Biochemist: A tyrosine, able both to hydrogen-bond and to offer a ring, stands out at this site on a bacterial SigE family RNA polymerase sigma factor.

The target sequence: MSVEGVEGESGEGDLSSSAGVAADPSFEELFEAEHVAMVRLAYLLVGSEAVAEEVVQDAFVSVFERRDRIDNPGGYLRRCVVNGARRVQRRRVMERRRPLPAPDAVDPDARELLDALAELPYRWRAVVVLRFYEGLSQQEIADALDMRLGTVKSSLHRGLAELRTVVER

The starting minibinder: MDIEELFKLARELLYKVVTGKGGSSPHTKAAFRLAFRIFEKLIDGDLTPEKIEEYKKKLKKFLEEN

Computed backbone of the complex, before any changes:
Amino acid sequence: MSVEGVEGESGEGDLSSSAGVAADPSFEELFEAEHVAMVRLAYLLVGSEAVAEEVVQDAFVSVFERRDRIDNPGGYLRRCVVNGARRVQRRRVMERRRPLPAPDAVDPDARELLDALAELPYRWRAVVVLRFYEGLSQQEIADALDMRLGTVKSSLHRGLAELRTVVER
Amino acid sequence: MDIEELFKLARELLYKVVTGKGGSSPHTKAAFRLAFRIFEKLIDGDLTPEKIEEYKKKLKKFLEEN
């Protein structure tokens, strides 16, 4: 069944989304609704605003290219962001690059916690961020990160334990 | 019922603290510590109904101060 999208016609056979060969409003709506949130998600994962913007831009390109085949574009977008962030972070670890500092406008206490988050192994950081910032269930996290559920549970517990040492100072 | 609401409130507080866009609160570290403690308890399943209501009241108070 094609999308009930207003402007979208069925499929492409009909790639021309119809009389509405105009812009794709459902994609534009997704961008407006999710862009800021996805940049923030990516920022928590990679620790650099510039890199986070690049990860998110690439994710939106992927969504746009497949937009007629995606049932849950928001979920797909998030998966693209997480996978892109994982790739970037893996490369930074291999190159021994330090995380960039948070912007100067960040509250000093929040900066301390953001720095602690950046020191976590990526897997623990991603699980913590997806659970608490994105509100994903543990099973949804397992699917998004390609991890076993038991590993998600232990990573969450360990990530929180490390962050607790910073919070309790 | 109440656990889901508790989670949403804690996430909302964390989002405000992390983004800094609502302005610096003099209680920023206390707010983050509260949200973090609640997340730990939710993960461990170590919450009684009385604690859930107590934490919901605390979170709502912090959110109103923003």

Structural biologist: That is the target's Tyr133. All structures and binding effects here are computed, not measured. The starting binder has no reliable placement on the target. We compare each design with the parent sequence, the best so far.

Biochemist: What does R11E+Y15K+R37E do?

Structural biologist: The modelled interaction gets weaker. Binder positions 11 and 15 lie in helix 1, and 37 in helix 2. Two arginines turn acidic, but neither version docks convincingly, so contacts cannot explain the loss.

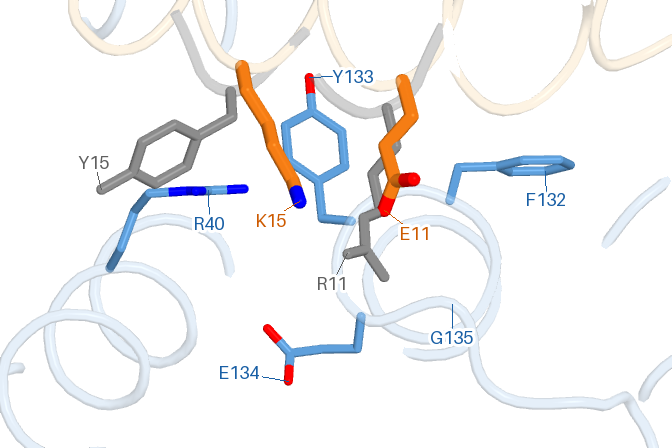
R11E and Y15K near target Arg40, Phe132 and Tyr133, with old side chains gray, new ones orange and target residues blue. In every panel, a dashed line is a polar contact in that particular model; the text counts only contacts that most of the models share.

Biochemist: And R11V+T28Y?

Structural biologist: It is expected to reduce affinity. Helix 1 loses a charge and helix 2 gains a ring, with the placement still uncertain.

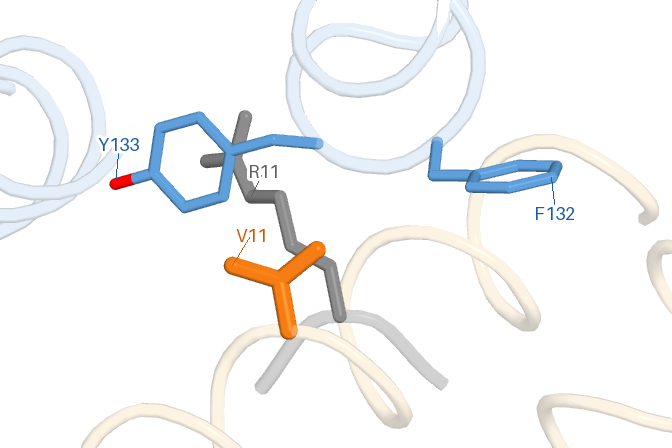
R11V near target Phe132 and Tyr133, with the old binder laid onto the new pose.

Biochemist: What about F7W+L14I+V18Y, in helix 1?

Structural biologist: The modelled interaction gets weaker. Larger aromatics and a reshaped aliphatic side chain give no dependable pose to interpret.

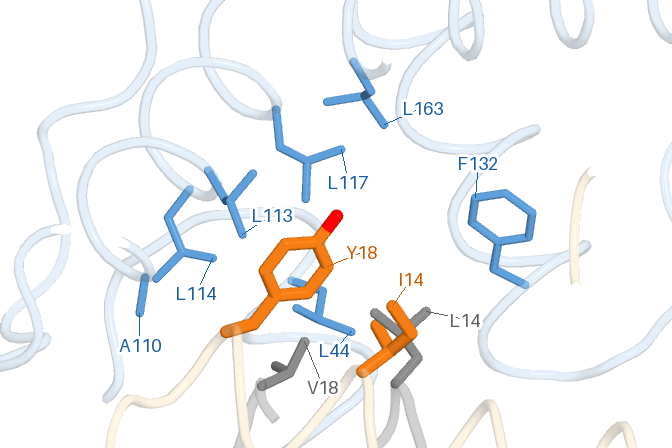
V18Y and L14I near target Leu113, Leu114 and Phe132.

Biochemist: How does Y15R+K29R+F32L fare?

Structural biologist: The modelled interaction gets much stronger, and this becomes the parent sequence. A defined pose appears. Binder Arg15 lies against target Tyr133 and hydrogen-bonds to its backbone. In helix 2, Arg29 forms salt bridges with target Asp109 and Glu112 and hydrogen bonds to the backbone of Val166 and Val167, while Leu32 meets target Leu113 and Val167. Arginine can donate hydrogen bonds in several directions, and leucine suits a nonpolar patch, but no single mutation can take the credit.

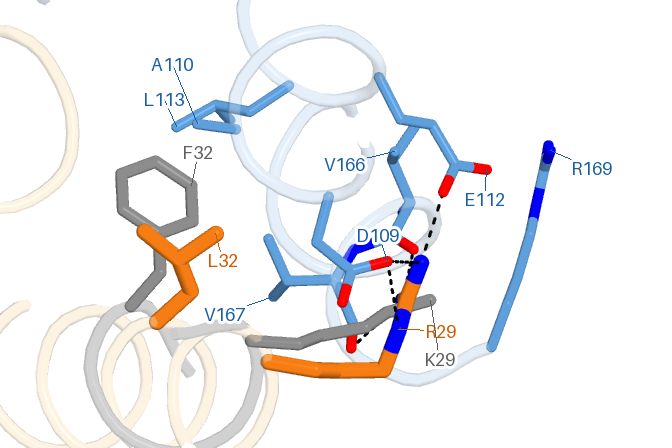
K29R and F32L with target Asp109, Glu112, Leu113 and Val167.

Biochemist: What happens with R11I+I43N?

Structural biologist: A large drop in affinity is expected. Binder Arg11 lies along target Phe132, Glu134 and Gly135 and bonds to the Tyr133 backbone; isoleucine keeps only Phe132. In helix 2, Asn43 exchanges isoleucine's contacts with target Phe132, Leu156 and His157 for Leu160. Both the lost hydrogen bond and an amide on a greasy surface could be costly.

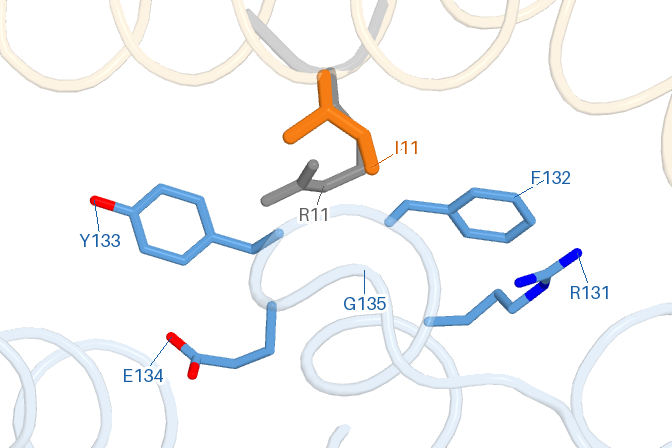
R11I with target Phe132, Tyr133, Glu134 and Gly135.

Biochemist: And S24K+F36S?

Structural biologist: The modelled interaction gets far weaker, and the pose becomes unreliable. The parent's Ser24, in the loop, touches target Pro108, while its Phe36, in helix 2, covers target Leu113, Leu160, Leu163 and Val167. Serine cannot fill that hydrophobic space, which is the likelier cause.

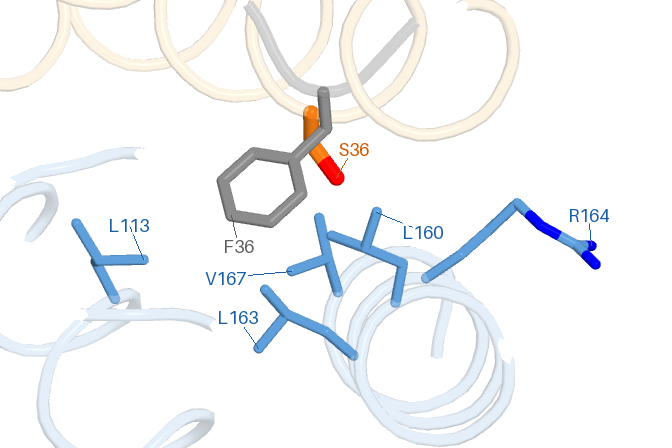
F36S with target Leu113, Leu160, Leu163 and Val167.

Biochemist: What of R11K+R29K+E40Q?

Structural biologist: It is expected to reduce affinity sharply, with no trustworthy pose remaining. Lysine keeps the charge but may not reproduce the backbone hydrogen bonds of binder Arg11 and Arg29. Glutamine also removes the charge that pairs Glu40, in helix 2, with target Arg164.

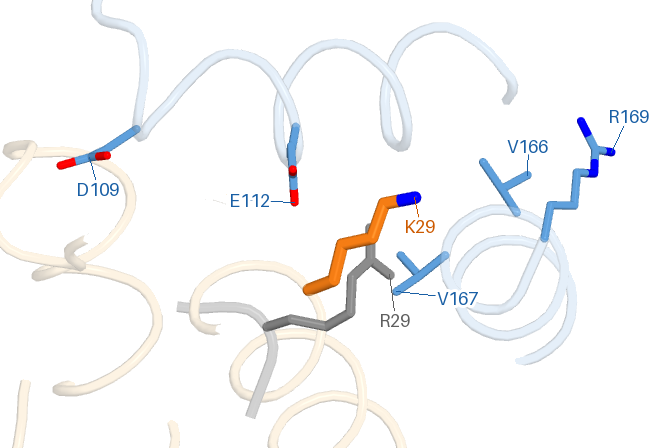
R29K with target Asp109, Glu112, Val166 and Val167.

Biochemist: And E12Q+I43L?

Structural biologist: The modelled interaction gets stronger, so both mutations enter the parent sequence. Binder position 12, in helix 1, has no lasting target contact either way. Leu43 keeps target Leu156 and His157 but leaves Phe132. Leucine generally favors helices more than isoleucine, which might help; the contacts don't explain the gain.

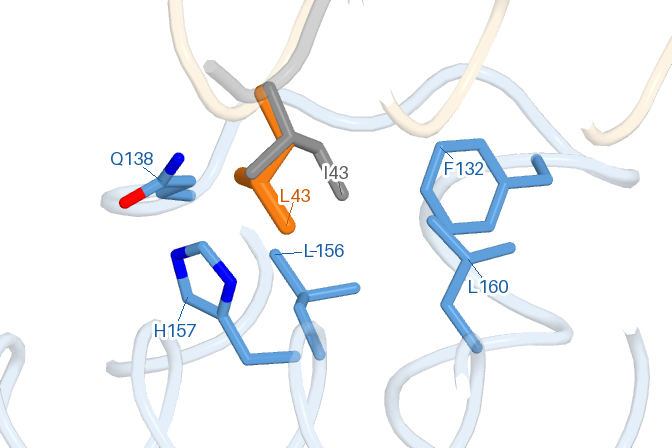
I43L with target Phe132, Leu156 and His157.

Biochemist: Where does R11N+R15I+T28N take us?

Structural biologist: To a much weaker modelled interaction, without a settled pose. In the parent, both arginines hydrogen-bond to the backbone of target Tyr133, and Thr28 bonds to target Asp107. Asparagine at 11 is probably too short, and isoleucine's side chain cannot donate a hydrogen bond.

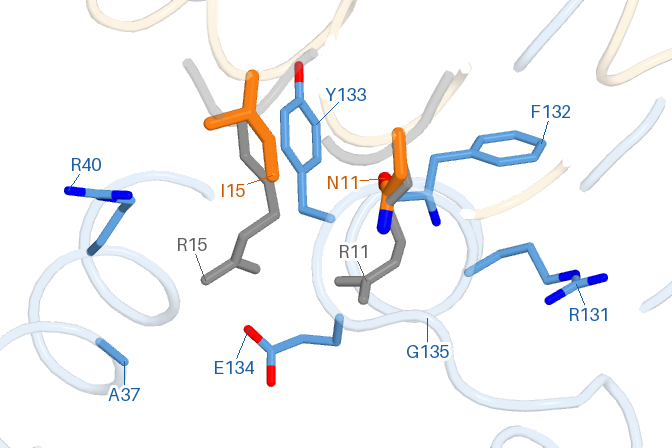
R11N and R15I with target Phe132, Tyr133 and Glu134.

Biochemist: What does G23A+L32F give?

Structural biologist: It is expected to reduce affinity greatly. Alanine loses the loop glycine's faint contact with target Asp107. Binder Phe32 still reaches target Leu113 and Val167, but Arg29 no longer rests against target Asp109. The ring may crowd this corner, or the loop may need flexibility.

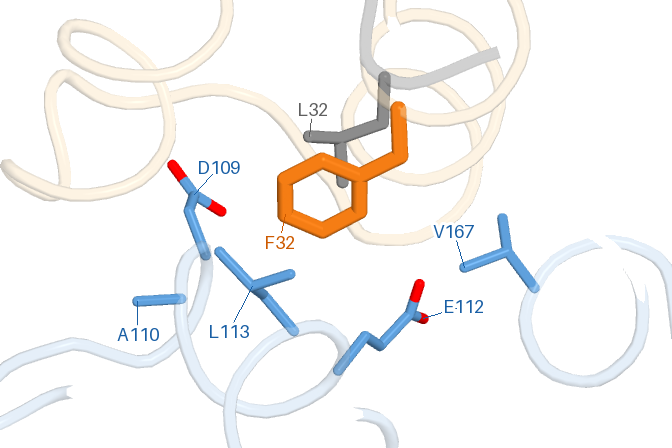
L32F with target Asp109, Leu113 and Val167.

Biochemist: And R11F+R33Y+F39V?

Structural biologist: The modelled interaction gets far weaker, and docking becomes uncertain. Aromatics replace Arg11 and helix 2's Arg33, which bonds to the backbone of target Val167 and Arg169. Further along that helix, valine offers less surface than Phe39 presents to target Phe132 and Leu160. Any of these could matter.

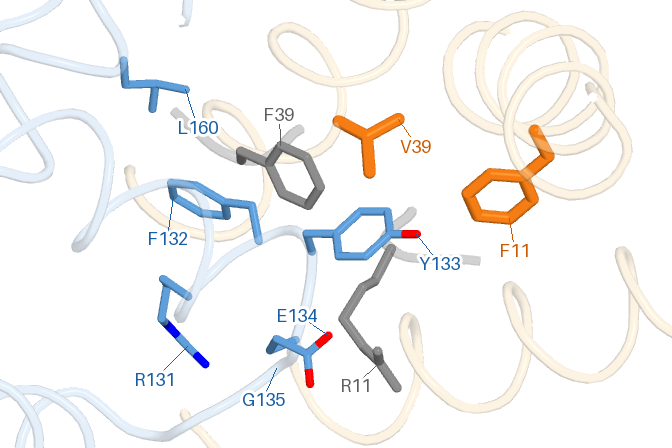
R11F and F39V near target Phe132, Tyr133 and Leu160, with the variant laid onto the earlier design's pose.

Biochemist: How about V18L+T19N+S24Y?

Structural biologist: This is expected to enhance affinity and becomes the parent sequence. The old residues only graze the target. In helix 1, Leu18 now settles against target Leu113, Leu114 and Tyr133, while Asn19 meets target Arg40 and hydrogen-bonds to Tyr133. In the loop, Tyr24 rests on target Pro108. Longer side chains plausibly close gaps.

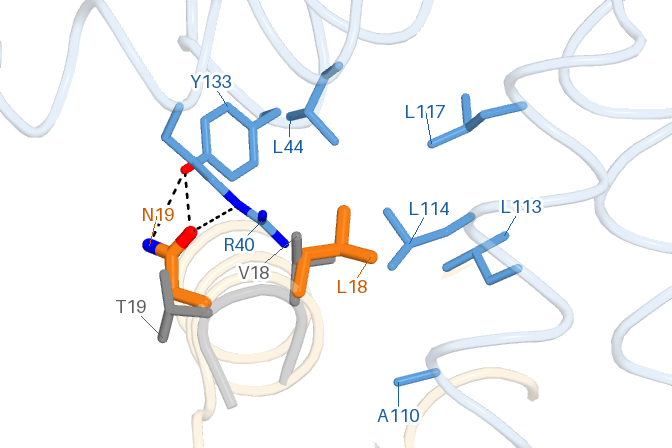
V18L and T19N with target Arg40, Leu113, Leu114 and Tyr133.

Biochemist: What follows from E4L+N19L+F39Y?

Structural biologist: A far weaker modelled interaction, with no credible pose. Binder Glu4, in helix 1, has no steady target partner to lose. But Leu19 cannot make asparagine's hydrogen bond to target Tyr133, and Tyr39 may push a hydroxyl toward nonpolar target Phe132 and Leu160.

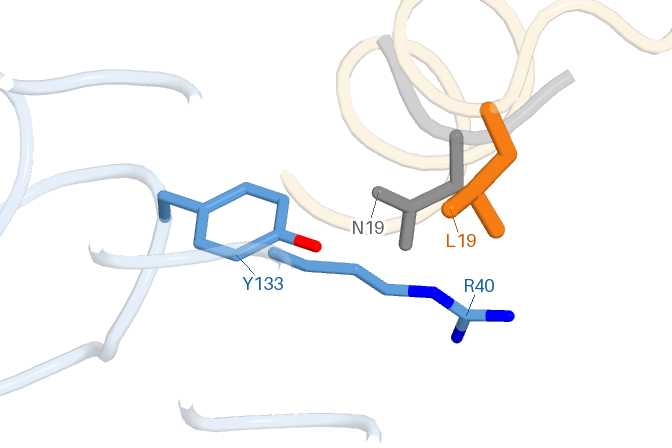
N19L with target Arg40 and Tyr133.

Biochemist: And F39M+E40S+L43E?

Structural biologist: Affinity is expected to fall steeply. Binder Glu43 gains a salt bridge with target Arg131 and a hydrogen bond to Gln138. However, Ser40 gives up the salt bridge to target Arg164, and Met39 loses target Leu160. The new polar contacts apparently don't repay those losses and the cost of placing a charge among hydrophobic residues.

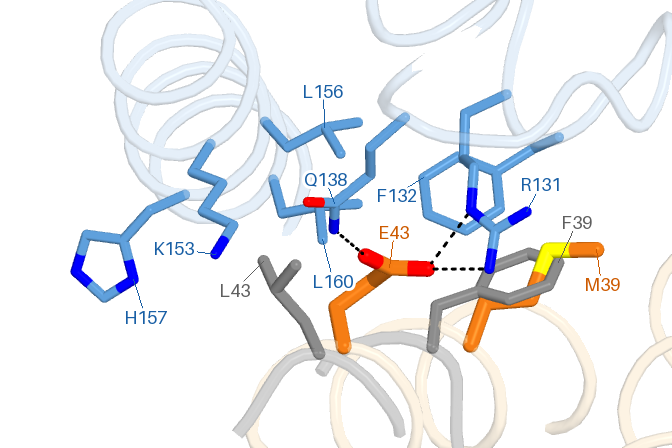
L43E and F39M with target Arg131, Phe132, Gln138 and Leu160.

Biochemist: What about L18F+Y24S+F39I?

Structural biologist: The modelled interaction gets much weaker. Binder Phe18 keeps target Tyr133 but trades Leu113 and Leu114 for Leu44, Leu117 and a backbone hydrogen bond with Arg40. Ser24 lets go of target Pro108, and Ile39 of Leu160. Being hydrophobic seems insufficient at 18 and 39 without the matching shape.

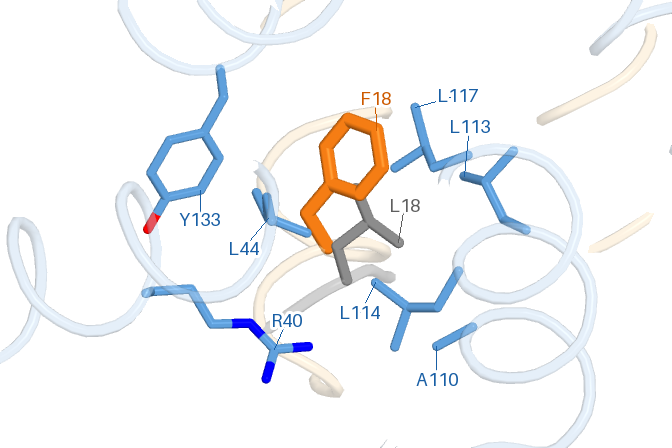
L18F with target Leu44, Leu113, Leu114, Leu117 and Tyr133.

Biochemist: And G23S+Y24S, in the loop?

Structural biologist: The modelled interaction is essentially unchanged, and the parent sequence stays. Binder Ser23 has no persistent contact, and Ser24 merely brushes target Asp107 and Pro108. So Tyr24 looks dispensable, which suggests that the helical mutations drove the earlier outcomes involving these loop positions.

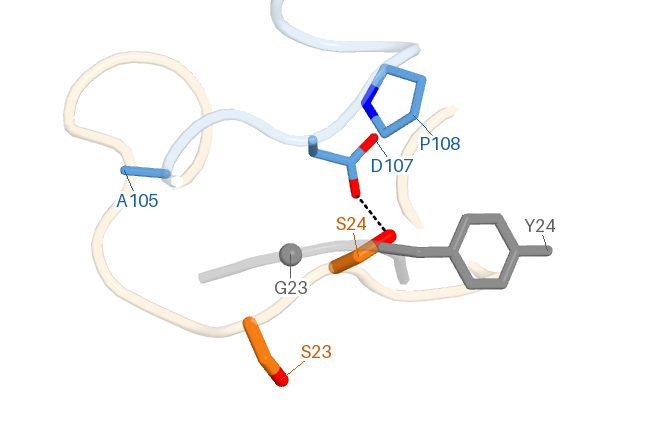
Y24S and G23S with target Asp107 and Pro108.

Biochemist: What does E4Y+N19M+L32Y do?

Structural biologist: It is expected to reduce affinity substantially. Binder position 4 stays out of contact. Met19 retains target Arg40 and Tyr133 but loses the hydrogen bond. Tyr32 keeps target Leu113 and Val167, adds Asp109 and bonds to Glu112, yet binder Phe36 loses touch with target Arg164. The missing bond at 19 or the bulk at 32 could be responsible.

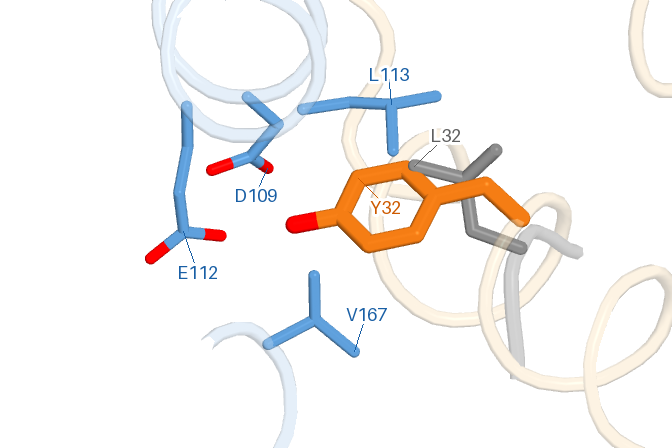
L32Y with target Asp109, Glu112, Leu113 and Val167.

Biochemist: Which design is best overall?

Structural biologist: The one carrying E12Q+Y15R+V18L+T19N+S24Y+K29R+F32L+I43L. Its interface is confidently predicted, and its modelled interaction is far stronger than at the start.

Its sequence: MDIEELFKLARQLLRKVLNGKGGYSPHTRAALRLAFRIFEKLLDGDLTPEKIEEYKKKLKKFLEEN

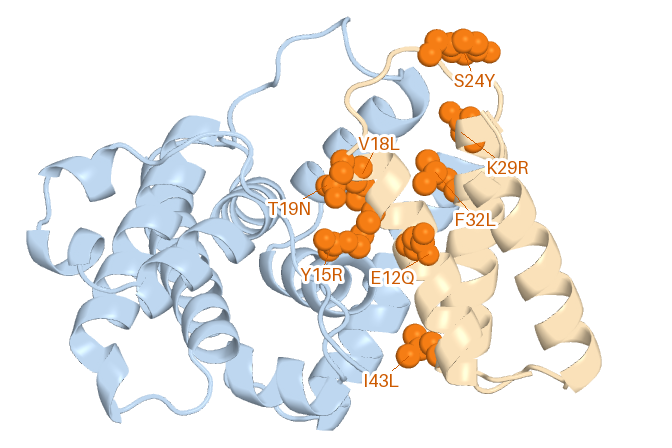
The whole final complex, target pale blue and binder pale orange, with side chains that differ from the start as orange spheres.

Biochemist: So what does this target want from a binder?

Structural biologist: The predictions favor a hydrophobic center bordered by polar anchors, though grouped mutations leave each position's share uncertain. The center uses binder leucines at 18, 32 and 43 and phenylalanines at 36 and 39, facing target Leu113, Phe132, Leu156, Leu160 and Val167. Around target Tyr133, they favor binder Arg11, Arg15 and Asn19 for hydrogen bonding. Binder Arg29 serves target Asp109 and Glu112 and, with Arg33, the backbone around Val167, while binder Glu40 pairs with target Arg164. Loop positions 23 and 24 tolerate serine. The predictions argue against replacing those arginines, even with lysine, putting rings at 18 or 32, making 19 nonpolar, swapping out the central phenylalanines, or making 43 polar.